# An antibody Fv against a helical site on a NIPSNAP family protein

A glutamate projects from a helix of the target, a NIPSNAP family protein from a Rhodospirillaceae bacterium, and meets arginines from the heavy chain of an antibody Fv. Around it lie alanines, a tyrosine and several charged side chains. All structures here are computed rather than measured, as is every verdict on whether a mutation strengthens, weakens or preserves binding.

Target sequence: MIIDHRTYDFHPGKMKAWIDVYEKYALPLQKKYLGNFIGFFTTEVGPINQVTFMWGFQDAGDRERRRAEMEADPGWAEFARRSSELGALKQQTDKLIRPVSFSPIQ

Starting Fv: VH: QVQLQQSGPRLVRPSQTLSLTCAISGDSASLKGYVWSWIRQSPSRGLEWLGRTFLSVRWVNDYAVSVKSRITVNPDTSRNQFTLQLNSVTPEDTALYYCARRIIGEFGLDIWGQGTLVTVSS VL: QSALTQPASVSGSPGQSITISCTGTSSDIGKYDYVSWYQQHPDKAPKVLLYEVTKRPSGVSSRFSGSKSGNTASLTISGLQAEDQADYHCSSNVSIYEVVFGGGTKLTVL

The two are predicted to dock like this:
């Protein structure tokens, strides 16, 4: 398994609105196409205008194909438009990571 | 109503390229929003999925492992059709060939062409 | 041979219910909820009856229903009718894009 580990930073005061848009418009599509939802977290201490979330895939090719079909869904364009209109995102960071043998997530 | 109309030669010689066309007709017929597939059927192998094409940010193609080295599926938006090319055919490629579609996000082939029987023989 | 196992034939009388099984592995039916069922009359193209295990397209009779448990999917036809006599094919994804089919089941209505 590989894990798509995403960290998004927001302008102060805009994170909640973006999470609401994500939950309503993005998450249903991600559950439909991506398959293995690991978690979605806000930061309690540290960069408090930040979320971290992760989706698991069989390999990089699996991720590429699942995302390609998701991005072709008209609902994804709707999410992208609503997300863009909020102007909430300051920075996006993405990593592809793998569990080591003693990780409970495999 | 949307219909898939198949065309192409019914006899192909060994080592040549099999080429088939699937034309989409009907109101608001468009290649966008759908996954376009080729499937074949033979007595020895039953139904066999061969490949697909669909439009994401760009056209995406995926092929069955069994034919991956020999197959090409191409969309043609100007003619509202998509094609199958299968290179280096053998008698084992003799089959009834179908085109089919599914809606993006729905994982069932909801419309099929009538089928084209292709014989690979000398 | 086919990647999914179906019985070669099944029979029933008008008005009865019958079930056709489709058995795969933990890598296809056991992993994906992308099981489809197709009806094929002689000399006709397949027609989708069910997709995503239980979903029925508009225009398909509610007599057709589907389920899945572990690595086995099932098609149930209730209130069997003479026009239900046909070949029935299951399919499952083995990846997000690659599909495999069962060998098919000939249903005879007696």
């Amino acid at each position: 398994m590989i894990i798509d580990h995403r960290t998004y930073d927001f302008h102060p005061g805009k994170m909640k609105a973006w999470i609401d848009v994500y939950e309503k418009y993005a998450l249903p599509l991600q559950k439909k196409y991506l398959g293995n939802f690991i978690g979605f977290f806000t930061t309690e201490v540290g960069p408090i205008n930040q979320v971290t979330f992760m989706w698991g895939f069989q390999d990089a090719g699996d991720r590429e194909r699942r995302r390609a079909e998701m991005e072709a869904d008209p609902g994804w364009a709707e999410f992208a438009r609503r997300s863009s209109e909020l102007g909430a995102l300051k920075q996006q960071t993405d990593k592809l990571i793998r569990p080591v043998s003693f990780s409970p997530i495999q | 109503q949307v219909q898939l109309q198949q065309s192409g030669p019914r006899l192909v010689r060994p080592s040549q390229t099999l080429s088939l066309t699937c034309a989409i007709s009907g109101d608001s017929a468009s290649l966008k929003g759908y996954v376009w597939s080729w499937i074949r059927q033979s007595p020895s192998r039953g139904l066999e999925w061969l490949g697909r094409t669909f439009l994401s940010v760009r056209w995406v193609n995926d092929y069955a492992v069994s034919v991956k080295s020999r197959i090409t599926v191409n969309p043609d938006t100007s003619r509202n059709q998509f094609t199958l090319q299968l290179n280096s055919v053998t008698p084992e490629d003799t089959a009834l060939y179908y085109c089919a579609r599914r809606i993006i996000g729905e994982f069932g082939l909801d419309i099929w062409g009538q089928g084209t029987l292709v014989t690979v023989s000398s | 041979q086919s990647a999914l196992t179906q019985p070669a034939s099944v029979s029933g009388s008008p008005g009865q219910s019958i079930t056709i099984s489709c058995t795969g592995t933990s890598s296809d039916i056991g992993k994906y909820d992308y099981v489809s069922w197709y009806q094929q009359h002689p000399d006709k193209a397949p027609k989708v009856l069910l997709y995503e295990v239980t979903k029925r397209p508009s225009g398909v009779s509610s007599r057709f229903s589907g389920s899945k448990s572990g690595n086995t999917a099932s098609l149930t036809i209730s209130g069997l009718q003479a026009e239900d006599q046909a070949d029935y094919h299951c399919s499952s994804n083995v990846s997000i894009y690659e599909v495999v089919f069962g060998g098919g089941t000939k249903l005879t209505v007696l």

Numbering is sequential along each chain and follows no antibody scheme. The glutamate, target E69, initially forms salt bridges with heavy-chain R52 and R102. CDR-H2 covers target A68 and A72, CDR-H3 reaches target K32 and Y33, and CDR-L3 lies against target R65 and R66. Each variant is made from, and compared with, the best design so far, called the reference.

## CDR-L3 and the target's arginines

Against the target, the light-chain Y97→P variant is predicted to perform better than the starting design. Proline rests against target R65 as tyrosine does, while light-chain I96 gains contact with target Y33 and heavy-chain D62 loses its salt bridge to target R65. Proline's constrained backbone may reseat the loop, although these mixed changes offer no clear explanation. This variant becomes the reference.

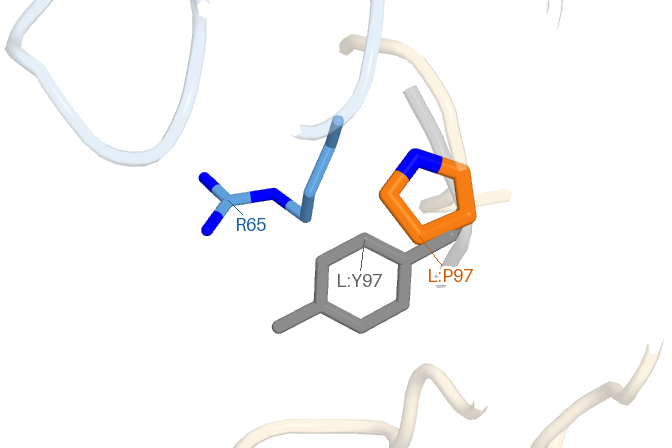
Light-chain Y97→P beside target R65, with the old side chain in gray, the new in orange and target residues in blue. Dashes in these pictures mark polar contacts in a single prediction; the description keeps to bonds found in a majority of the models.

Light-chain I96→S likely makes the modelled Fv neither tighter nor looser than the reference. Isoleucine touches target Y33, R66 and E69; serine keeps only R66 of these, but its backbone hydrogen-bonds to target R65, and light-chain S95 bonds to target Q58. Polar contacts may offset the lost packing. Isoleucine stays.

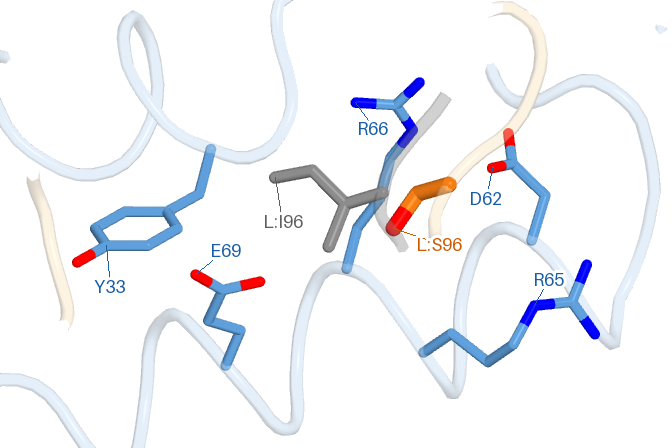
Light-chain I96→S among target Y33, R65, R66 and E69.

## The heavy chain along the central helix

After heavy-chain F54→K, the Fv is expected to show a large loss in affinity. Phenylalanine lies across target A68, E69 and A72, whereas the lysine variant cannot be placed reliably. The small alanines probably offer a shallow, nonpolar surface better suited to a ring than to a flexible, charged chain.

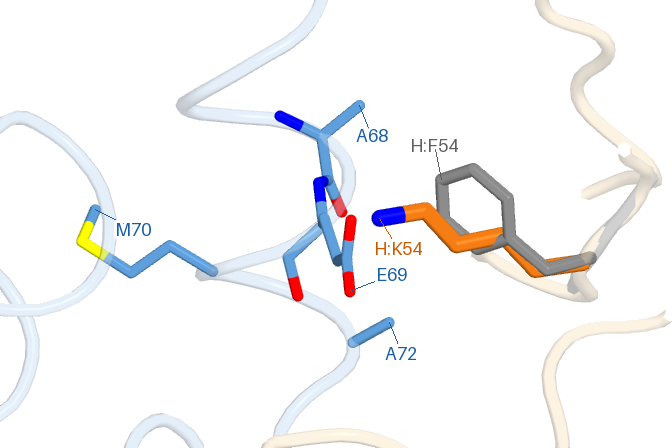
Heavy-chain F54→K, laid onto the earlier pose, with target A68, E69 and A72.

The heavy-chain V57→K variant performs better than the reference in the predictions. Valine has no consistent contact, while lysine just reaches target E71, and heavy-chain S56 regains its packing against target A68. Attraction between opposite charges at the rim is a plausible cause. K57 is carried forward alongside light-chain P97.

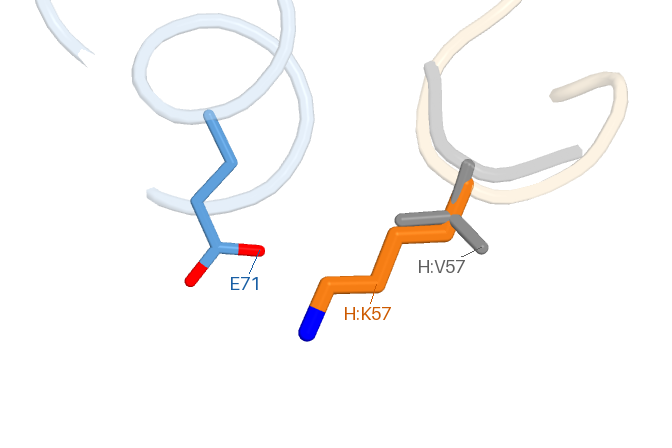
Heavy-chain V57→K near target E71.

Heavy-chain R102→H is predicted to make the Fv a far looser binder. Arginine pairs with target E69, and with histidine no dependable complex emerges. Being shorter and mostly neutral, histidine presumably cannot sustain that salt bridge.

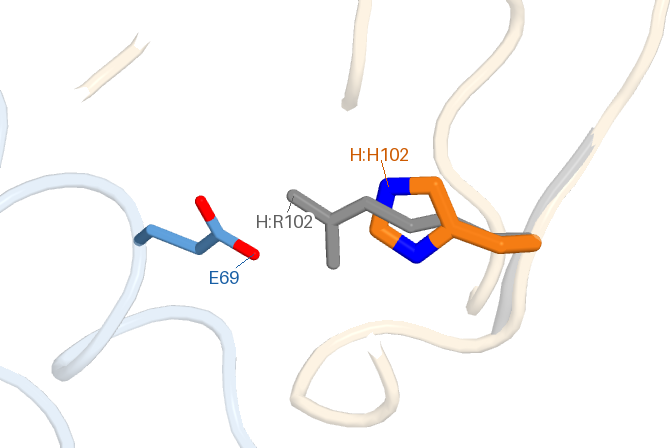
Heavy-chain R102→H, laid onto the earlier pose, with target E69.

## The tip of CDR-H3

After heavy-chain I104→L and G105→S, the Fv shows a computed loss in affinity. Isoleucine contacts target A72 and D73, but leucine keeps only A72. The backbone hydrogen bond to target Y33 passes from position 105 to 104, while that to target K32 persists. The loop seems to settle differently, though neither mutation can be blamed alone.

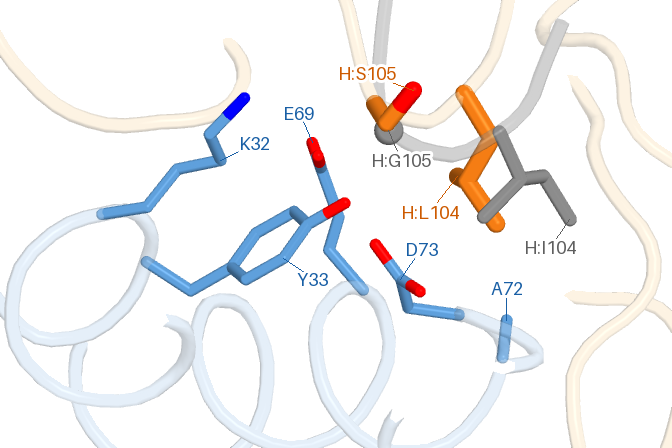
Heavy-chain I104→L and G105→S with target K32, Y33, A72 and D73.

The heavy-chain G105→R variant is predicted to perform worse than the reference. Arginine keeps the backbone bond to target K32 and adds a salt bridge to target D73, yet the bond to target Y33 again moves to heavy-chain position 104. Glycine may allow a close backbone approach worth more than the added charge pair.

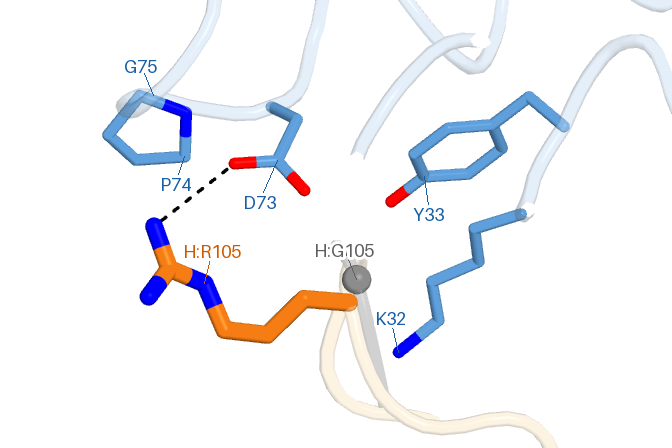
Heavy-chain G105→R with target K32, Y33 and D73.

Together, heavy-chain V35→H and F107→D likely make the modelled Fv much looser. Valine only grazes target E69, whereas phenylalanine lies against target K32 and Y33; the variant's own placement is uncertain. Exchanging that ring for a small acid could be costly, but the histidine may also contribute.

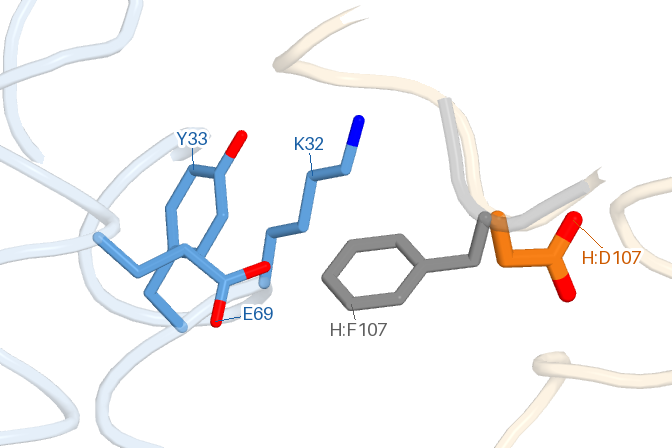
Heavy-chain F107→D with target K32, Y33 and E69.

## Paired positions across the combining site

After heavy-chain F54→R and L55→Y, a large loss in affinity is expected. The ring spanning target A68, E69 and A72 is gone, a leucine that merely brushes A72 gives way to a bulkier residue, and no reliable arrangement is found. The result resembles that for lysine at position 54, although the tyrosine's share is unknown.

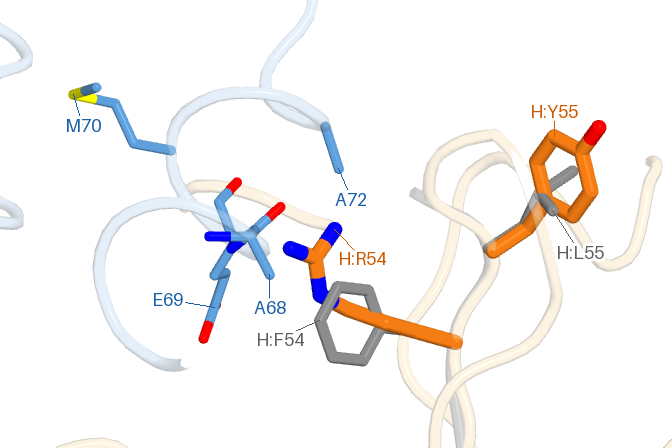
Heavy-chain F54→R and L55→Y, laid onto the earlier pose, with target A68, E69 and A72.

The variant combining heavy-chain G105→E with light-chain S95→D performs far worse in the predictions. The Fv adopts a different pose: position 105 leaves target K32 and Y33 for target K14, E85 and G87, and position 95 trades a marginal contact with target R66 for a salt bridge to target K24. The original site apparently accommodates one or both acids poorly.

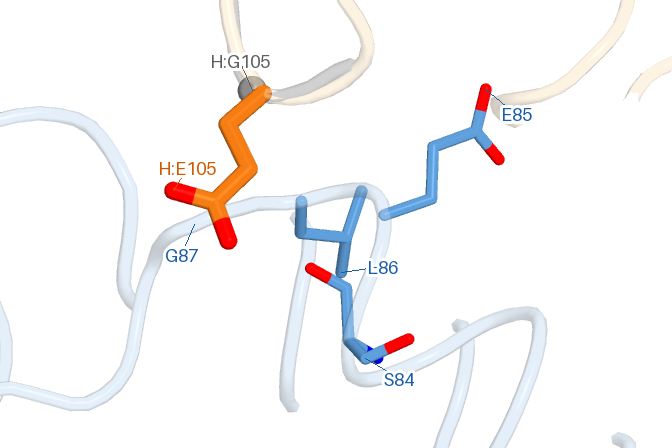
Heavy-chain G105→E, with the old binder laid onto the new pose, beside target S84, E85, L86 and G87.

Light-chain E52→Q and P97→N are predicted to make the Fv a looser binder. Glutamine gives up the glutamate's slight contact with target K32, while asparagine still touches target R65. Weaker charge attraction or a more flexible CDR-L3 could be responsible; the contacts do not distinguish them.

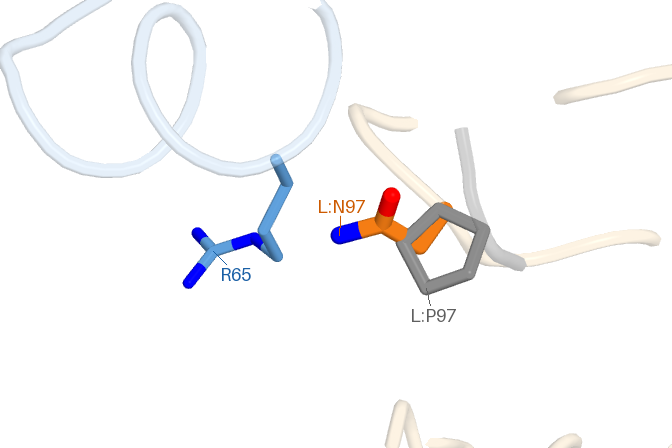
Light-chain P97→N beside target R65.

After heavy-chain R52→S and S56→W, computed affinity falls far below that of the reference. These mutations remove the side chains that pair with target E69 and hydrogen-bond to the backbone of target A68, and the complex can no longer be modelled with confidence. Lost charge, crowding by tryptophan or both may be the cause.

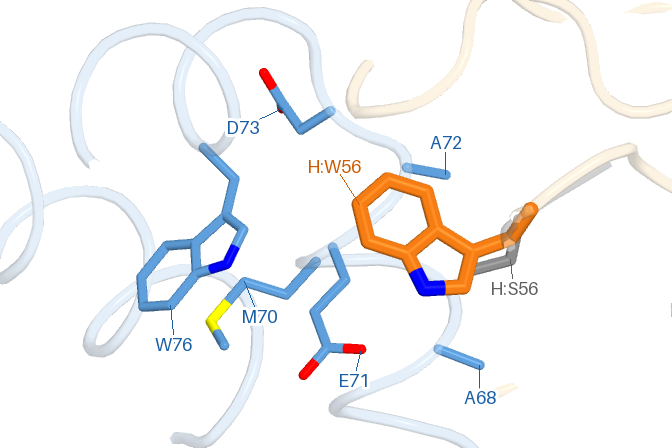
Heavy-chain S56→W, laid onto the earlier pose, with target A68, E71, A72 and W76.

## The light-chain edge of the site

The light-chain S95→N and P97→Y variant is predicted to perform better than the reference. Asparagine, like serine, only skims target R66. Where proline touches just target R65, the restored tyrosine lies along target D62, R65 and R66 and hydrogen-bonds to that aspartate, a suitable setting for a ring bearing a hydroxyl. Since proline outranks tyrosine in the starting background, context probably matters, and neither mutation earns sole credit. Both enter the reference.

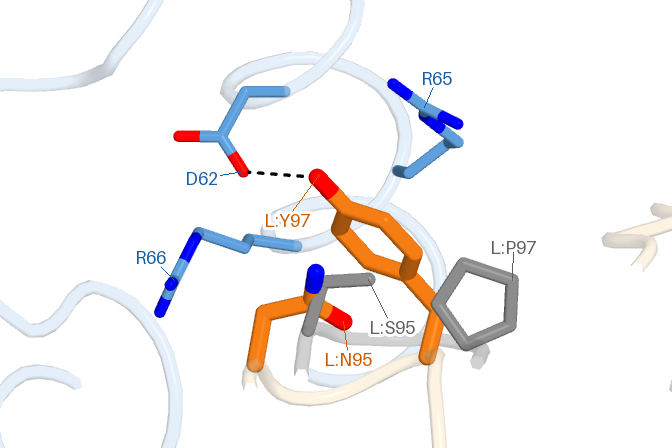
Light-chain P97→Y and S95→N with target D62, R65 and R66.

Light-chain I96→D likely makes the modelled Fv a far looser binder. Aspartate gains a salt bridge to target R65 but loses isoleucine's contact with target Y33 and sits close to target D62, from which light-chain Y97 disengages. Because serine is tolerated here in an earlier background, repulsion between the acids is a likelier cause than lost bulk.

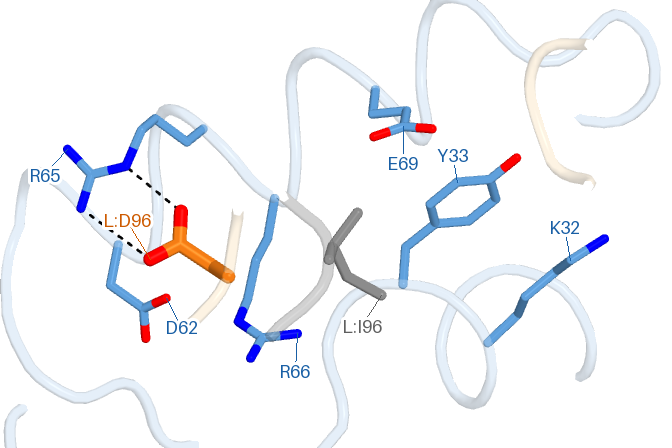
Light-chain I96→D among target Y33, D62, R65 and R66.

## CDR-H2 over the alanines

After heavy-chain F54→M, the Fv is expected to lose much of its affinity. Methionine retains contact with target A68 and E69 but misses A72, and light-chain Y97 loses its hold on target D62. Hydrophobicity alone thus seems unable to replace a broad, flat ring.

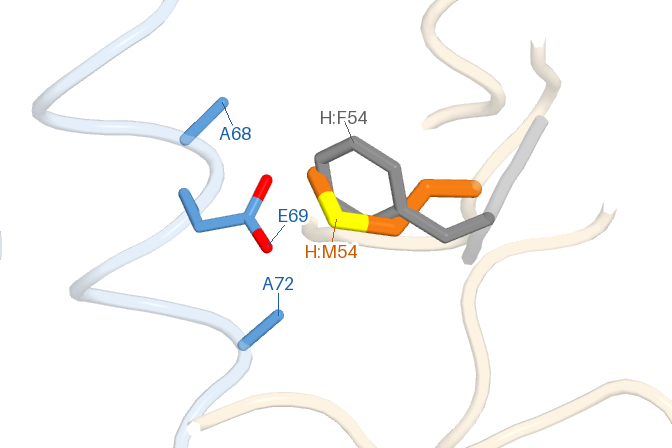
Heavy-chain F54→M with target A68, E69 and A72.

The heavy-chain F54→Y variant performs on par with the reference in the predictions. Tyrosine preserves the packing across target A68, E69 and A72, supporting the inference that the ring matters. Its added hydrogen bond to the E69 backbone brings no evident benefit, and phenylalanine stays.

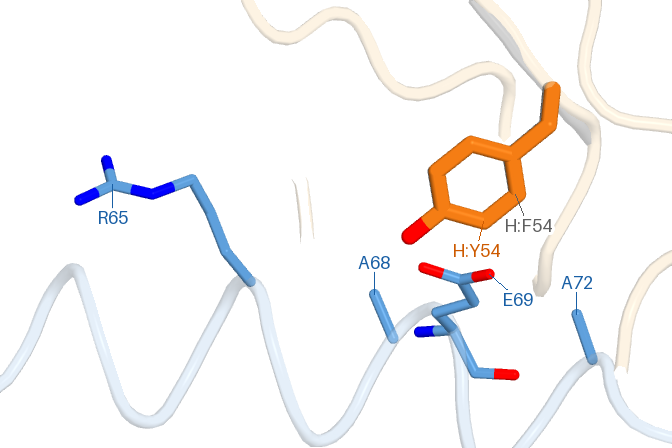
Heavy-chain F54→Y with target R65, A68, E69 and A72.

Heavy-chain S56→M is predicted to make the Fv much looser. Methionine still touches target A68 but lacks serine's hydrogen bond to its backbone. The pose shifts, and heavy-chain F54 loses contact with target A68 and A72, suggesting that the longer side chain pushes the loop off the helix.

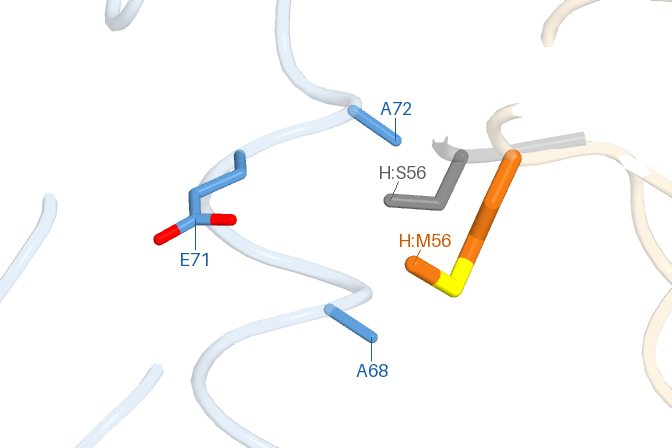
Heavy-chain S56→M with target A68, E71 and A72.

## The interface as a whole

The best design carries heavy-chain V57→K and light-chain S95→N, with light-chain position 97 back at tyrosine. Its predicted binding is far better than that of the start, and in its confidently modelled interface heavy-chain K57 forms a salt bridge with target E71.

Final Fv: VH: QVQLQQSGPRLVRPSQTLSLTCAISGDSASLKGYVWSWIRQSPSRGLEWLGRTFLSKRWVNDYAVSVKSRITVNPDTSRNQFTLQLNSVTPEDTALYYCARRIIGEFGLDIWGQGTLVTVSS VL: QSALTQPASVSGSPGQSITISCTGTSSDIGKYDYVSWYQQHPDKAPKVLLYEVTKRPSGVSSRFSGSKSGNTASLTISGLQAEDQADYHCSSNVNIYEVVFGGGTKLTVL

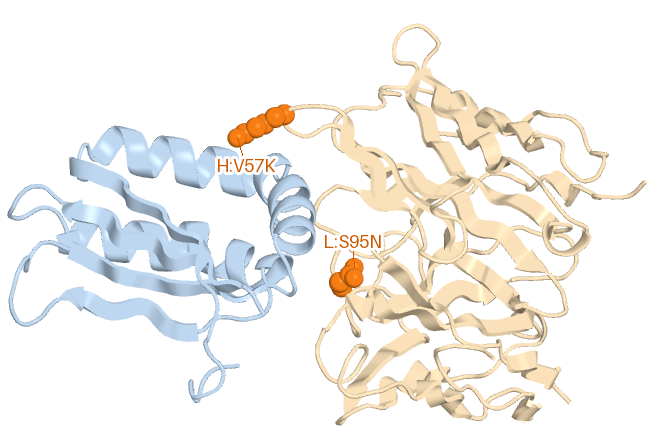
The whole final complex, with the target in pale blue, the binder in pale orange and side chains that differ from the start as orange spheres.

The predictions favor a heavy chain that holds target E69 with arginines at 52 and 102, covers target A68 and A72 with phenylalanine or tyrosine at 54, and keeps a small hydrogen-bonding serine at 56. They also favor heavy-chain lysine at 57 facing target E71, and glycine at 105 and phenylalanine at 107 against target K32 and Y33, although positions 52 and 107 are tested only in paired mutations. In the light chain, position 96 accepts isoleucine or serine, and Y97 accompanied by N95 suits target D62, R65 and R66.

The modelled outcomes argue against non-aromatic residues at heavy-chain 54, bulk at heavy-chain 56 or 105, removal of either central arginine, and an acid at light-chain 96. A new salt bridge appears useful at the rim, but is not expected to compensate for disturbing the existing fit.